# Side-chain substitutions in a minibinder against an Actinomycetes metallo-beta-lactamase domain-containing protein

The target was a metallo-beta-lactamase domain-containing protein from Actinomycetes.

Target sequence: MTTELSFWGHACIRLDREGRRLVVDPGSFSSPDALTGAQAVLVTHEHADHVVPDQLRAALEAQPDLEVWAPAPVTEQLAGVTGADARVHTVVAGDRVAAGGFDVAVVGGSHAVIHPDVPGIANVGYLVDGTVLHPGDAFDVPDAAQGVDVLCLPVAAPWLKLAEAVEFARAVGPRVLVPIHDAHLSGAGNAMVDRLLSGLTPGEYRRLSMGAGFTLG

Starting minibinder sequence: GMEEKIEIIINFFKEYIDAFENGGNPKKVFSRFIGELHVQLFEALELADEKGNYDLANAVVLVNAVQYFEFKSKKAVENMKESIEKLR

The two are predicted to dock like this:
Amino acid sequence: MTTELSFWGHACIRLDREGRRLVVDPGSFSSPDALTGAQAVLVTHEHADHVVPDQLRAALEAQPDLEVWAPAPVTEQLAGVTGADARVHTVVAGDRVAAGGFDVAVVGGSHAVIHPDVPGIANVGYLVDGTVLHPGDAFDVPDAAQGVDVLCLPVAAPWLKLAEAVEFARAVGPRVLVPIHDAHLSGAGNAMVDRLLSGLTPGEYRRLSMGAGFTLG
Amino acid sequence: GMEEKIEIIINFFKEYIDAFENGGNPKKVFSRFIGELHVQLFEALELADEKGNYDLANAVVLVNAVQYFEFKSKKAVENMKESIEKLR
């Protein structure tokens, strides 16, 4: 079986396998084109750079095969879409689901701390087919990290210390690192992050342009 | 162009500030803006980076930042007012 991973901006990753399409975190800094033909959407948490609820509501109406998995604060915003209640699924860390034909383990549980005075929120990560890890906005190493082929690695955020991103990547030990969560960086900022991360982390560091991707394995 | 992106963001700030200060629903203002205009916001960020326009980049970030404080931050409103002045 051949799976194609592609990058659709900021935190948005898409997986395609044998005509099945799964999208993670189609947010406000991502191309809406990622959702075309999707059978599954996974959302890590409620921040707008990871989800646009009105966009998902419209997609649920237009695409009858589309289903969505997300923490409660997200799924509550998707309630009441005509014909879609059975297609919107609340998940928590520890769950396992079949999403669009992909085997998905739900991990994590909390968003990384921005500051103690900023209220914490739920965040889940998704381990798809045991091979692709999208952590959302957290550096929780899943118990089943062994065998991860691709790590989608957040590279810039108010909660993010580069040293912690490096240790997270080392603990997961992927074959390929794909930087995500980069919309806030200038070109110079991205270049600096790329040099430091590629030099400090194991595996292949692979920055993707919008719509670009590669075959897993 | 840039003037259009600036006007879209300034209109959001004015609507948000009004809702915040006059007993409206800032979260609903934010949600509607993101639902209707997030592509314009993304394009504004790309344009700000391309042109080196810090005031526009800051404005885009301020739109998203309101959610970090459950839409209750008076400081965010103060920052929006300052941003409107810088964008003019």

All structures and effects on binding described here were predicted by computation, and none was measured.

## Variant 1: E46Q/D49K/E70Q

This triple substitution was computed to be favorable relative to the starting design, and it became the incumbent. On binder helix 2, D49 had rested against target S186, whereas K49 brushed target D182, A183 and L185. Q46 grazed target M210, and Q70, in a binder loop, kept the contact with target P119. Binder F42 also gained contacts with target S30 and S31.

Removing three carboxylates and adding an amine may have suited a surface bearing acidic residues such as target D182, although no one substitution could be given the credit.

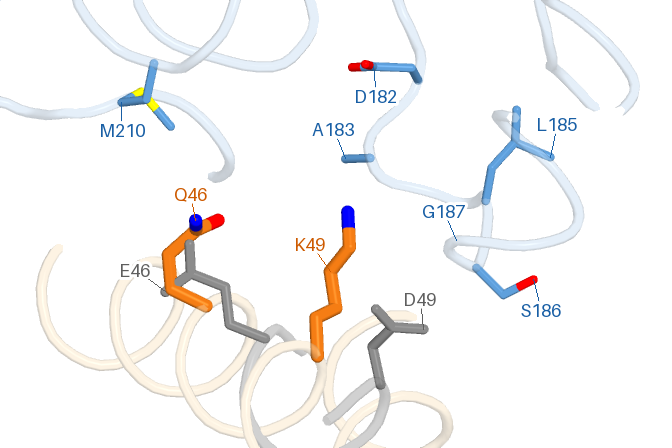
Binder D49K and E46Q near target D182, A183, L185, S186 and M210, with old side chains in gray, new ones in orange and target residues in blue. Dashes in these pictures mark polar contacts in a single prediction; a bond that most other predictions lack is treated as absent in the text.

## Variant 2: H38L

H38L was computed to be unfavorable and was not kept. The histidine, on helix 2, had lain against target V52 and Q55. Leucine retained both and added target S28, but binder I34 lost its contact with target A48, and binder V39 lost target P32. A branched aliphatic group probably fitted this partly polar site differently from the flat imidazole, unsettling its neighbors along the helix.

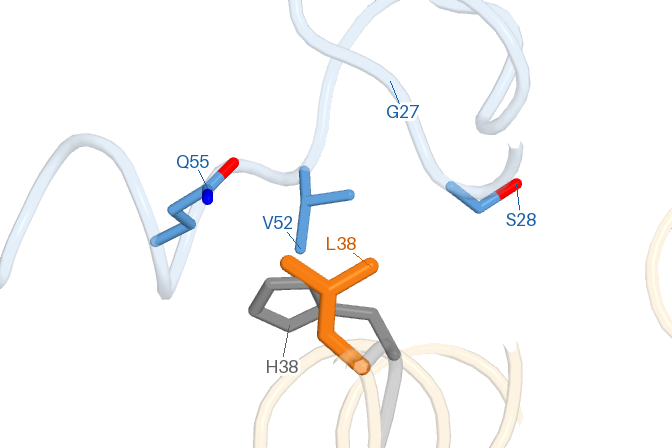
Binder H38L beside target G27, S28, V52 and Q55.

## Variant 3: F30P/H38Y/Q67L

Together, these substitutions were computed to be strongly unfavorable, and the incumbent stood. The variant could not be placed reliably on the target, so only the old contacts offered clues. Binder F30 had touched target A48, and H38 had met target V52 and Q55. Q67, on helix 3, had leaned on target H47 while hydrogen bonding to the A48 backbone.

A leucine side chain cannot make that bond, proline tends to disrupt helices, and tyrosine needs more room than histidine. Any of these could have contributed.

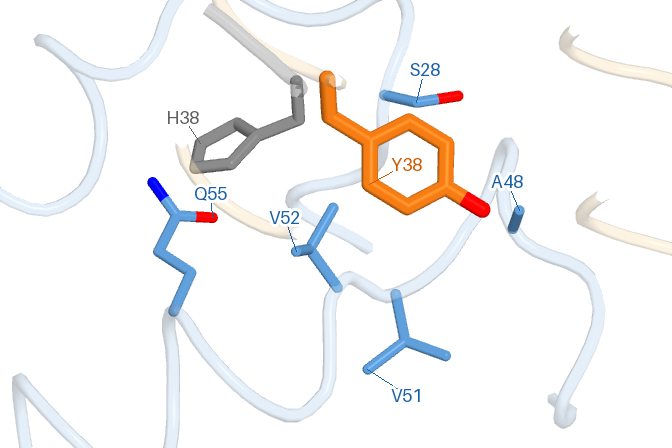
Binder H38Y, with the variant laid onto the earlier design's pose, among target S28, A48, V52 and Q55.

## Variant 4: Y68W

The computed effect of Y68W was unfavorable, so tyrosine stayed. From helix 3 it had contacted target H47 and I114. Tryptophan kept H47 but exchanged I114 for target P158, and binder H38 gained a hydrogen bond to target Q55. The smaller ring apparently suited the surface between H47 and I114 better, and the added hydrogen bond did not make up the difference.

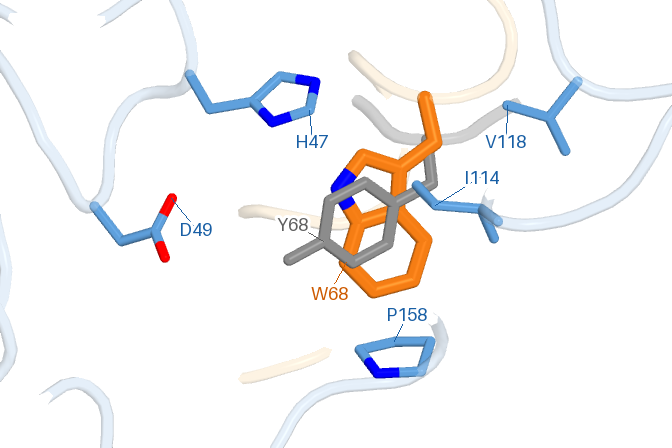
Binder Y68W with target H47, I114, V118 and P158.

## Variant 5: V61I

V61I was computed to be strongly favorable and was carried forward in the new incumbent. Valine at this helix 3 position had reached only target H184, while isoleucine touched both H184 and target F29. Binder N64 also picked up a contact with target D49.

The extra carbon probably filled a gap beside the F29 ring, which binder L41, F42 and L45 already approached from helix 2. That would bury more nonpolar surface while preserving the beta-branched shape of the side chain.

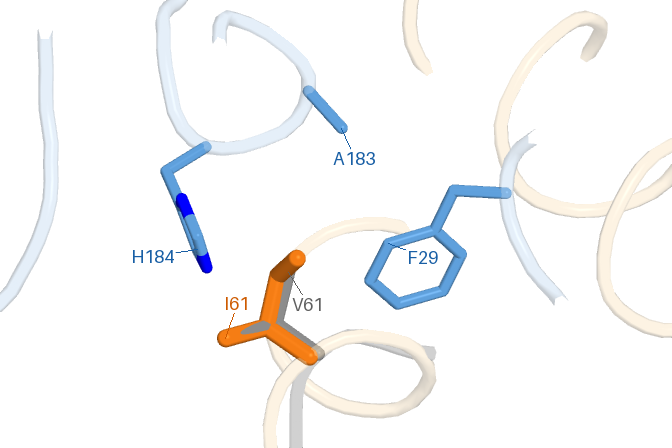
Binder V61I next to target F29, A183 and H184.

## Variant 6: K49D/A65E/V66A

This combination was computed to be unfavorable and was dropped. In the model of the incumbent, binder K49 now hydrogen bonded to the backbone of target A183 and L185, whereas aspartate found no stable partner. Positions 65 and 66 on helix 3 had no persistent target contact before or after.

Elsewhere, binder N64 gained a hydrogen bond to the backbone of target D49, and binder F69 settled against target V118. Losing the lysine's bonds and adding two acidic groups plausibly outweighed those gains.

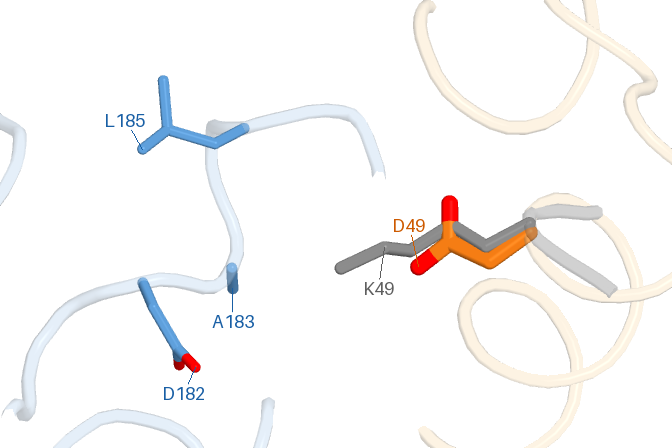
Binder K49D opposite target D182, A183 and L185.

## Variant 7: V66I

On its own, V66I was computed to be about neutral, leaving the incumbent in place. Neither side chain at this helix 3 position engaged the target consistently. The same substitution that had mattered at position 61 presumably had no target surface to cover here.

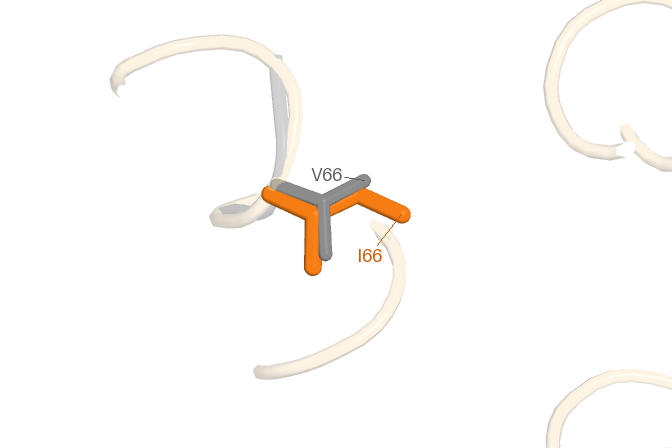
Binder V66I, with no target residue close enough to be drawn.

## Variant 8: I61M/Q67R/Q70D

A strongly unfavorable effect was computed for this variant, which was set aside. No dependable bound arrangement emerged. In the incumbent, I61 had bridged target F29 and H184, Q67 had engaged target H47 and the A48 backbone, and Q70 had touched target P119. Flexible methionine may have filled the isoleucine's space poorly, and arginine may have been too long for the glutamine's site, but neither effect could be separated from the return of an acid at position 70.

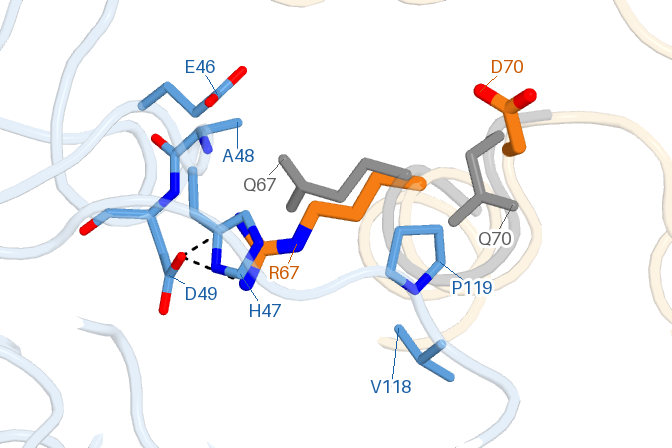
Binder Q67R and Q70D with target H47, A48, D49, V118 and P119.

## Variant 9: F30L/K49R/F69L

These substitutions were computed to be strongly unfavorable and were not adopted. Binder L30 did not maintain the phenylalanine's contact with target A48, and binder I34 lost A48 as well. R49 hydrogen bonded to the backbone of target L185 but not A183, while L69 on helix 3 gave up a faint contact with target V118.

Uncovering A48 was one plausible cost. Arginine also kept the positive charge without reproducing the lysine's bonds, hinting that geometry mattered at position 49 too.

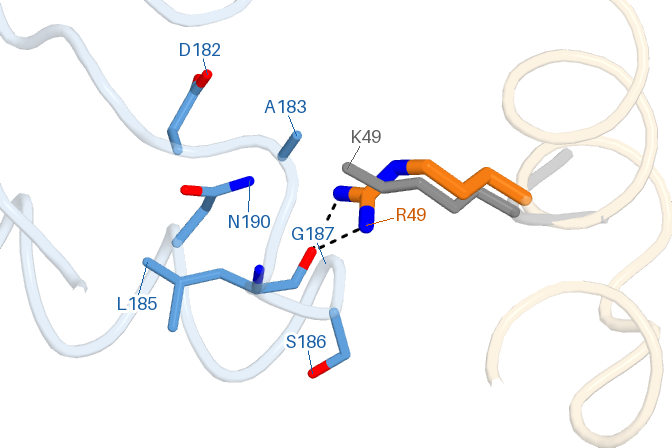
Binder K49R alongside target D182, A183, L185, S186 and N190.

## Variant 10: L41S/F42Y/Q67I

The incumbent was retained, as this set was computed to be strongly unfavorable. The variant's position on the target was uncertain. Binder L41 had lain against target F29, and F42 had spread across target F29, S30, S31, P32 and M210. Serine would remove much of the nonpolar cover at position 41, and a tyrosine hydroxyl might crowd the site at 42. Isoleucine at 67 could not supply the side-chain hydrogen bond to target A48.

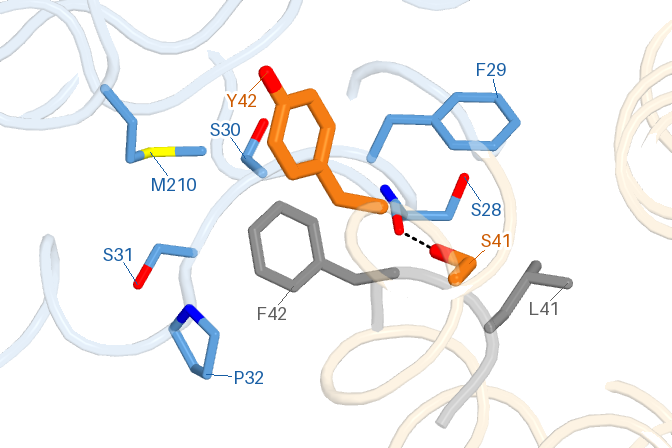
Binder F42Y and L41S against target S28 through P32 and M210.

## Variant 11: H38E/L45W/Y68R

H38E/L45W/Y68R was computed to be strongly unfavorable and went no further. It gave no trustworthy model of the complex. Previously, binder H38 had met target V52 and Q55, L45 had touched target F29, and Y68 had covered target H47 and I114. Replacing two rings with charged groups near nonpolar residues was probably costly, and tryptophan may have been too bulky beside F29.

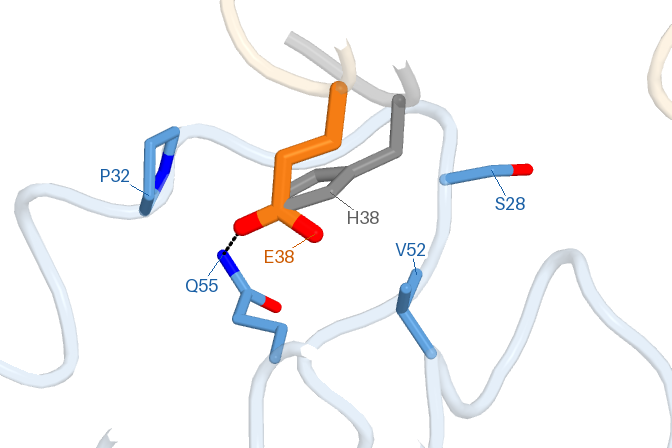
Binder H38E near target S28, P32, V52 and Q55.

## Variant 12: N11D/L45V/V66I

This variant was computed to be favorable, and all three substitutions passed into the incumbent. Only position 45 was in steady contact with the target, where valine met F29 as leucine had. Position 11 on helix 1 and position 66 remained outside the interface. Binder H38 gained target S28, while binder V60 lost target F29.

Since V66I alone had been about neutral, L45V or N11D seemed the likelier source of the gain, but the contacts did not clearly explain it.

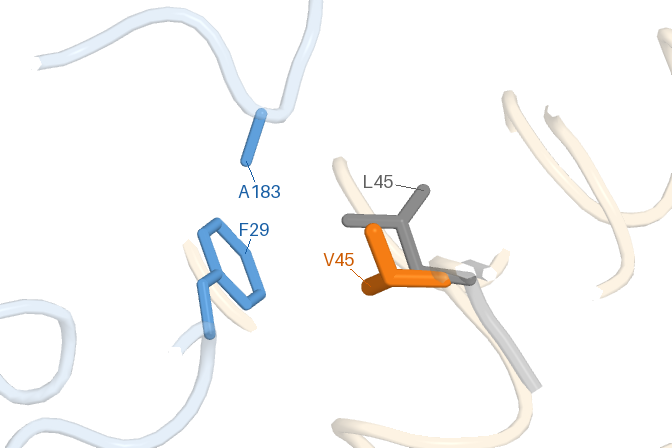
Binder L45V beside target F29 and A183.

## Variant 13: G35T/L41M/K49W

The computed outcome was strongly unfavorable, and these helix 2 substitutions were discarded. Yet each added contacts. Where G35 had skimmed target V52 and D54, threonine pressed against D54 and hydrogen bonded to it. M41 reached target S28 as well as F29. W49 lay along target H184, L185 and S186 and bonded to the A183 backbone, replacing the lysine's backbone bonds, which in this incumbent went to target D182 and L185.

Binder V60 regained target F29, and N64 bonded to the backbone of target D49. However, binder F42 lost target P32 and I61 lost target F29. The new side chains may have shifted the binder, trading well-fitted central packing for less useful contacts.

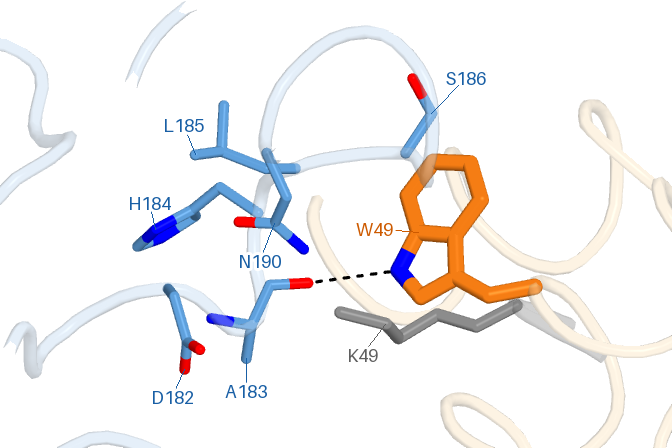
Binder K49W along target D182 through S186 and N190.

## Variant 14: V39K/F42K/K49E

This trio was computed to be strongly unfavorable, so the incumbent remained. No convincing binding mode was found. Binder V39 and F42 had both contacted target P32, with F42 extending to target F29 and M210, and lysines would bring charge onto that largely nonpolar surface. Glutamate at binder position 49, meanwhile, could not donate hydrogen bonds to the target backbone as lysine had.

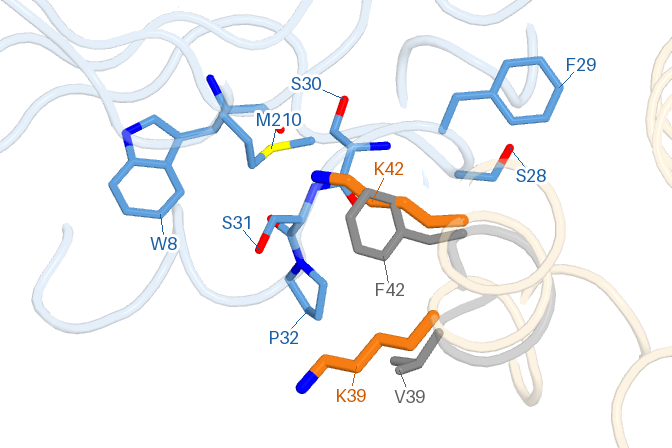
Binder F42K and V39K, with the variant laid onto the earlier design's pose, near target W8, F29, P32 and M210.

## Variant 15: K49D/I61V/Q70E

Restoring these three starting residues was computed to be strongly unfavorable, and none was kept. Binder D49 bonded to the backbone of target G187 instead of D182 and L185. V61 held neither target F29 nor H184, although binder V60 regained F29, and E70 still touched target P119. The result agreed with the earlier isolated gain from V61I, though the two restored acids may have added to the loss.

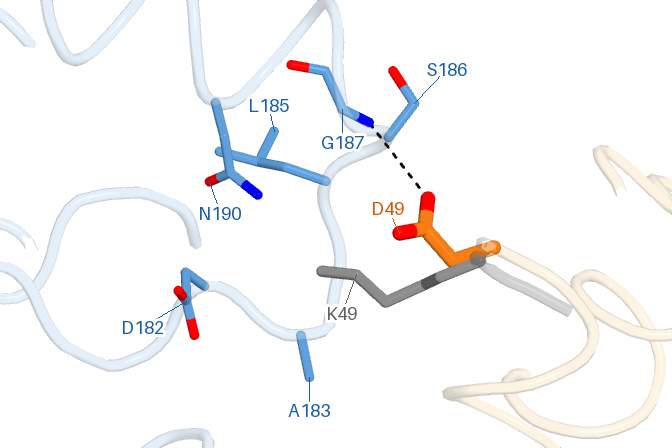
Binder K49D with target D182, L185, S186 and G187.

## Variant 16: I34L/G35K/V45W

These helix 2 substitutions were computed to be strongly unfavorable and did not displace the incumbent. The bound orientation was too uncertain to assign new contacts. Binder I34 had sat against target A48 and V52, G35 had lain close to target V52 and D54, and V45 had met target F29. Lysine and tryptophan may have been too large to let the helix approach, and leucine's different branching could have altered the fit at position 34.

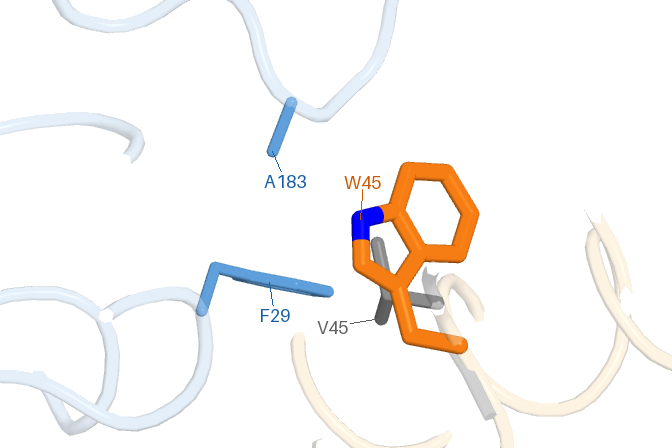
Binder V45W next to target F29 and A183.

## The final design: N11D/L45V/E46Q/D49K/V61I/V66I/E70Q

The best design was variant 12, which also carried the substitutions of variants 1 and 5. It was computed to be strongly favorable relative to the start, and its interface was predicted with confidence.

Final sequence: GMEEKIEIIIDFFKEYIDAFENGGNPKKVFSRFIGELHVQLFEAVQLAKEKGNYDLANAVILVNAIQYFQFKSKKAVENMKESIEKLR

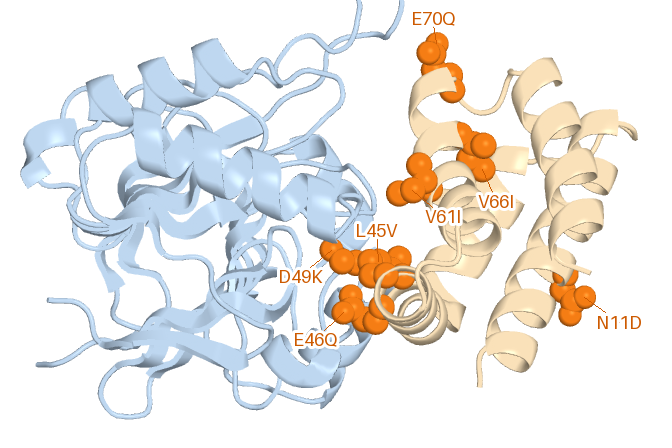
The whole final complex, with the target in pale blue, the binder in pale orange and side chains that differ from the start as orange spheres.

## What the predictions favored against this target

The predictions favored close nonpolar packing around target F29, supplied by binder L41, F42, V45 and I61, with N64 alongside. Isoleucine at 61, spanning target F29 and H184, was the clearest individual gain. Single substitutions also supported histidine over leucine at binder position 38 and tyrosine over tryptophan at 68.

The remaining preferences came from combined substitutions and were less certain. The better designs had lysine at 49, within reach of the backbone of target D182 to L185, and glutamine at 67, bonding to the backbone of target A48. They kept nonpolar F30 and I34 over target A48, V39 against target P32, and neutral Q70 beside target P119.

The predictions argued against combinations that put an acid at binder position 49, charge at 38, 39, 42 or 68, or tryptophan at 45 or 49, or that replaced F30, G35 or Q67. Additional contacts did not by themselves improve predicted binding, particularly when existing nonpolar packing was lost in exchange.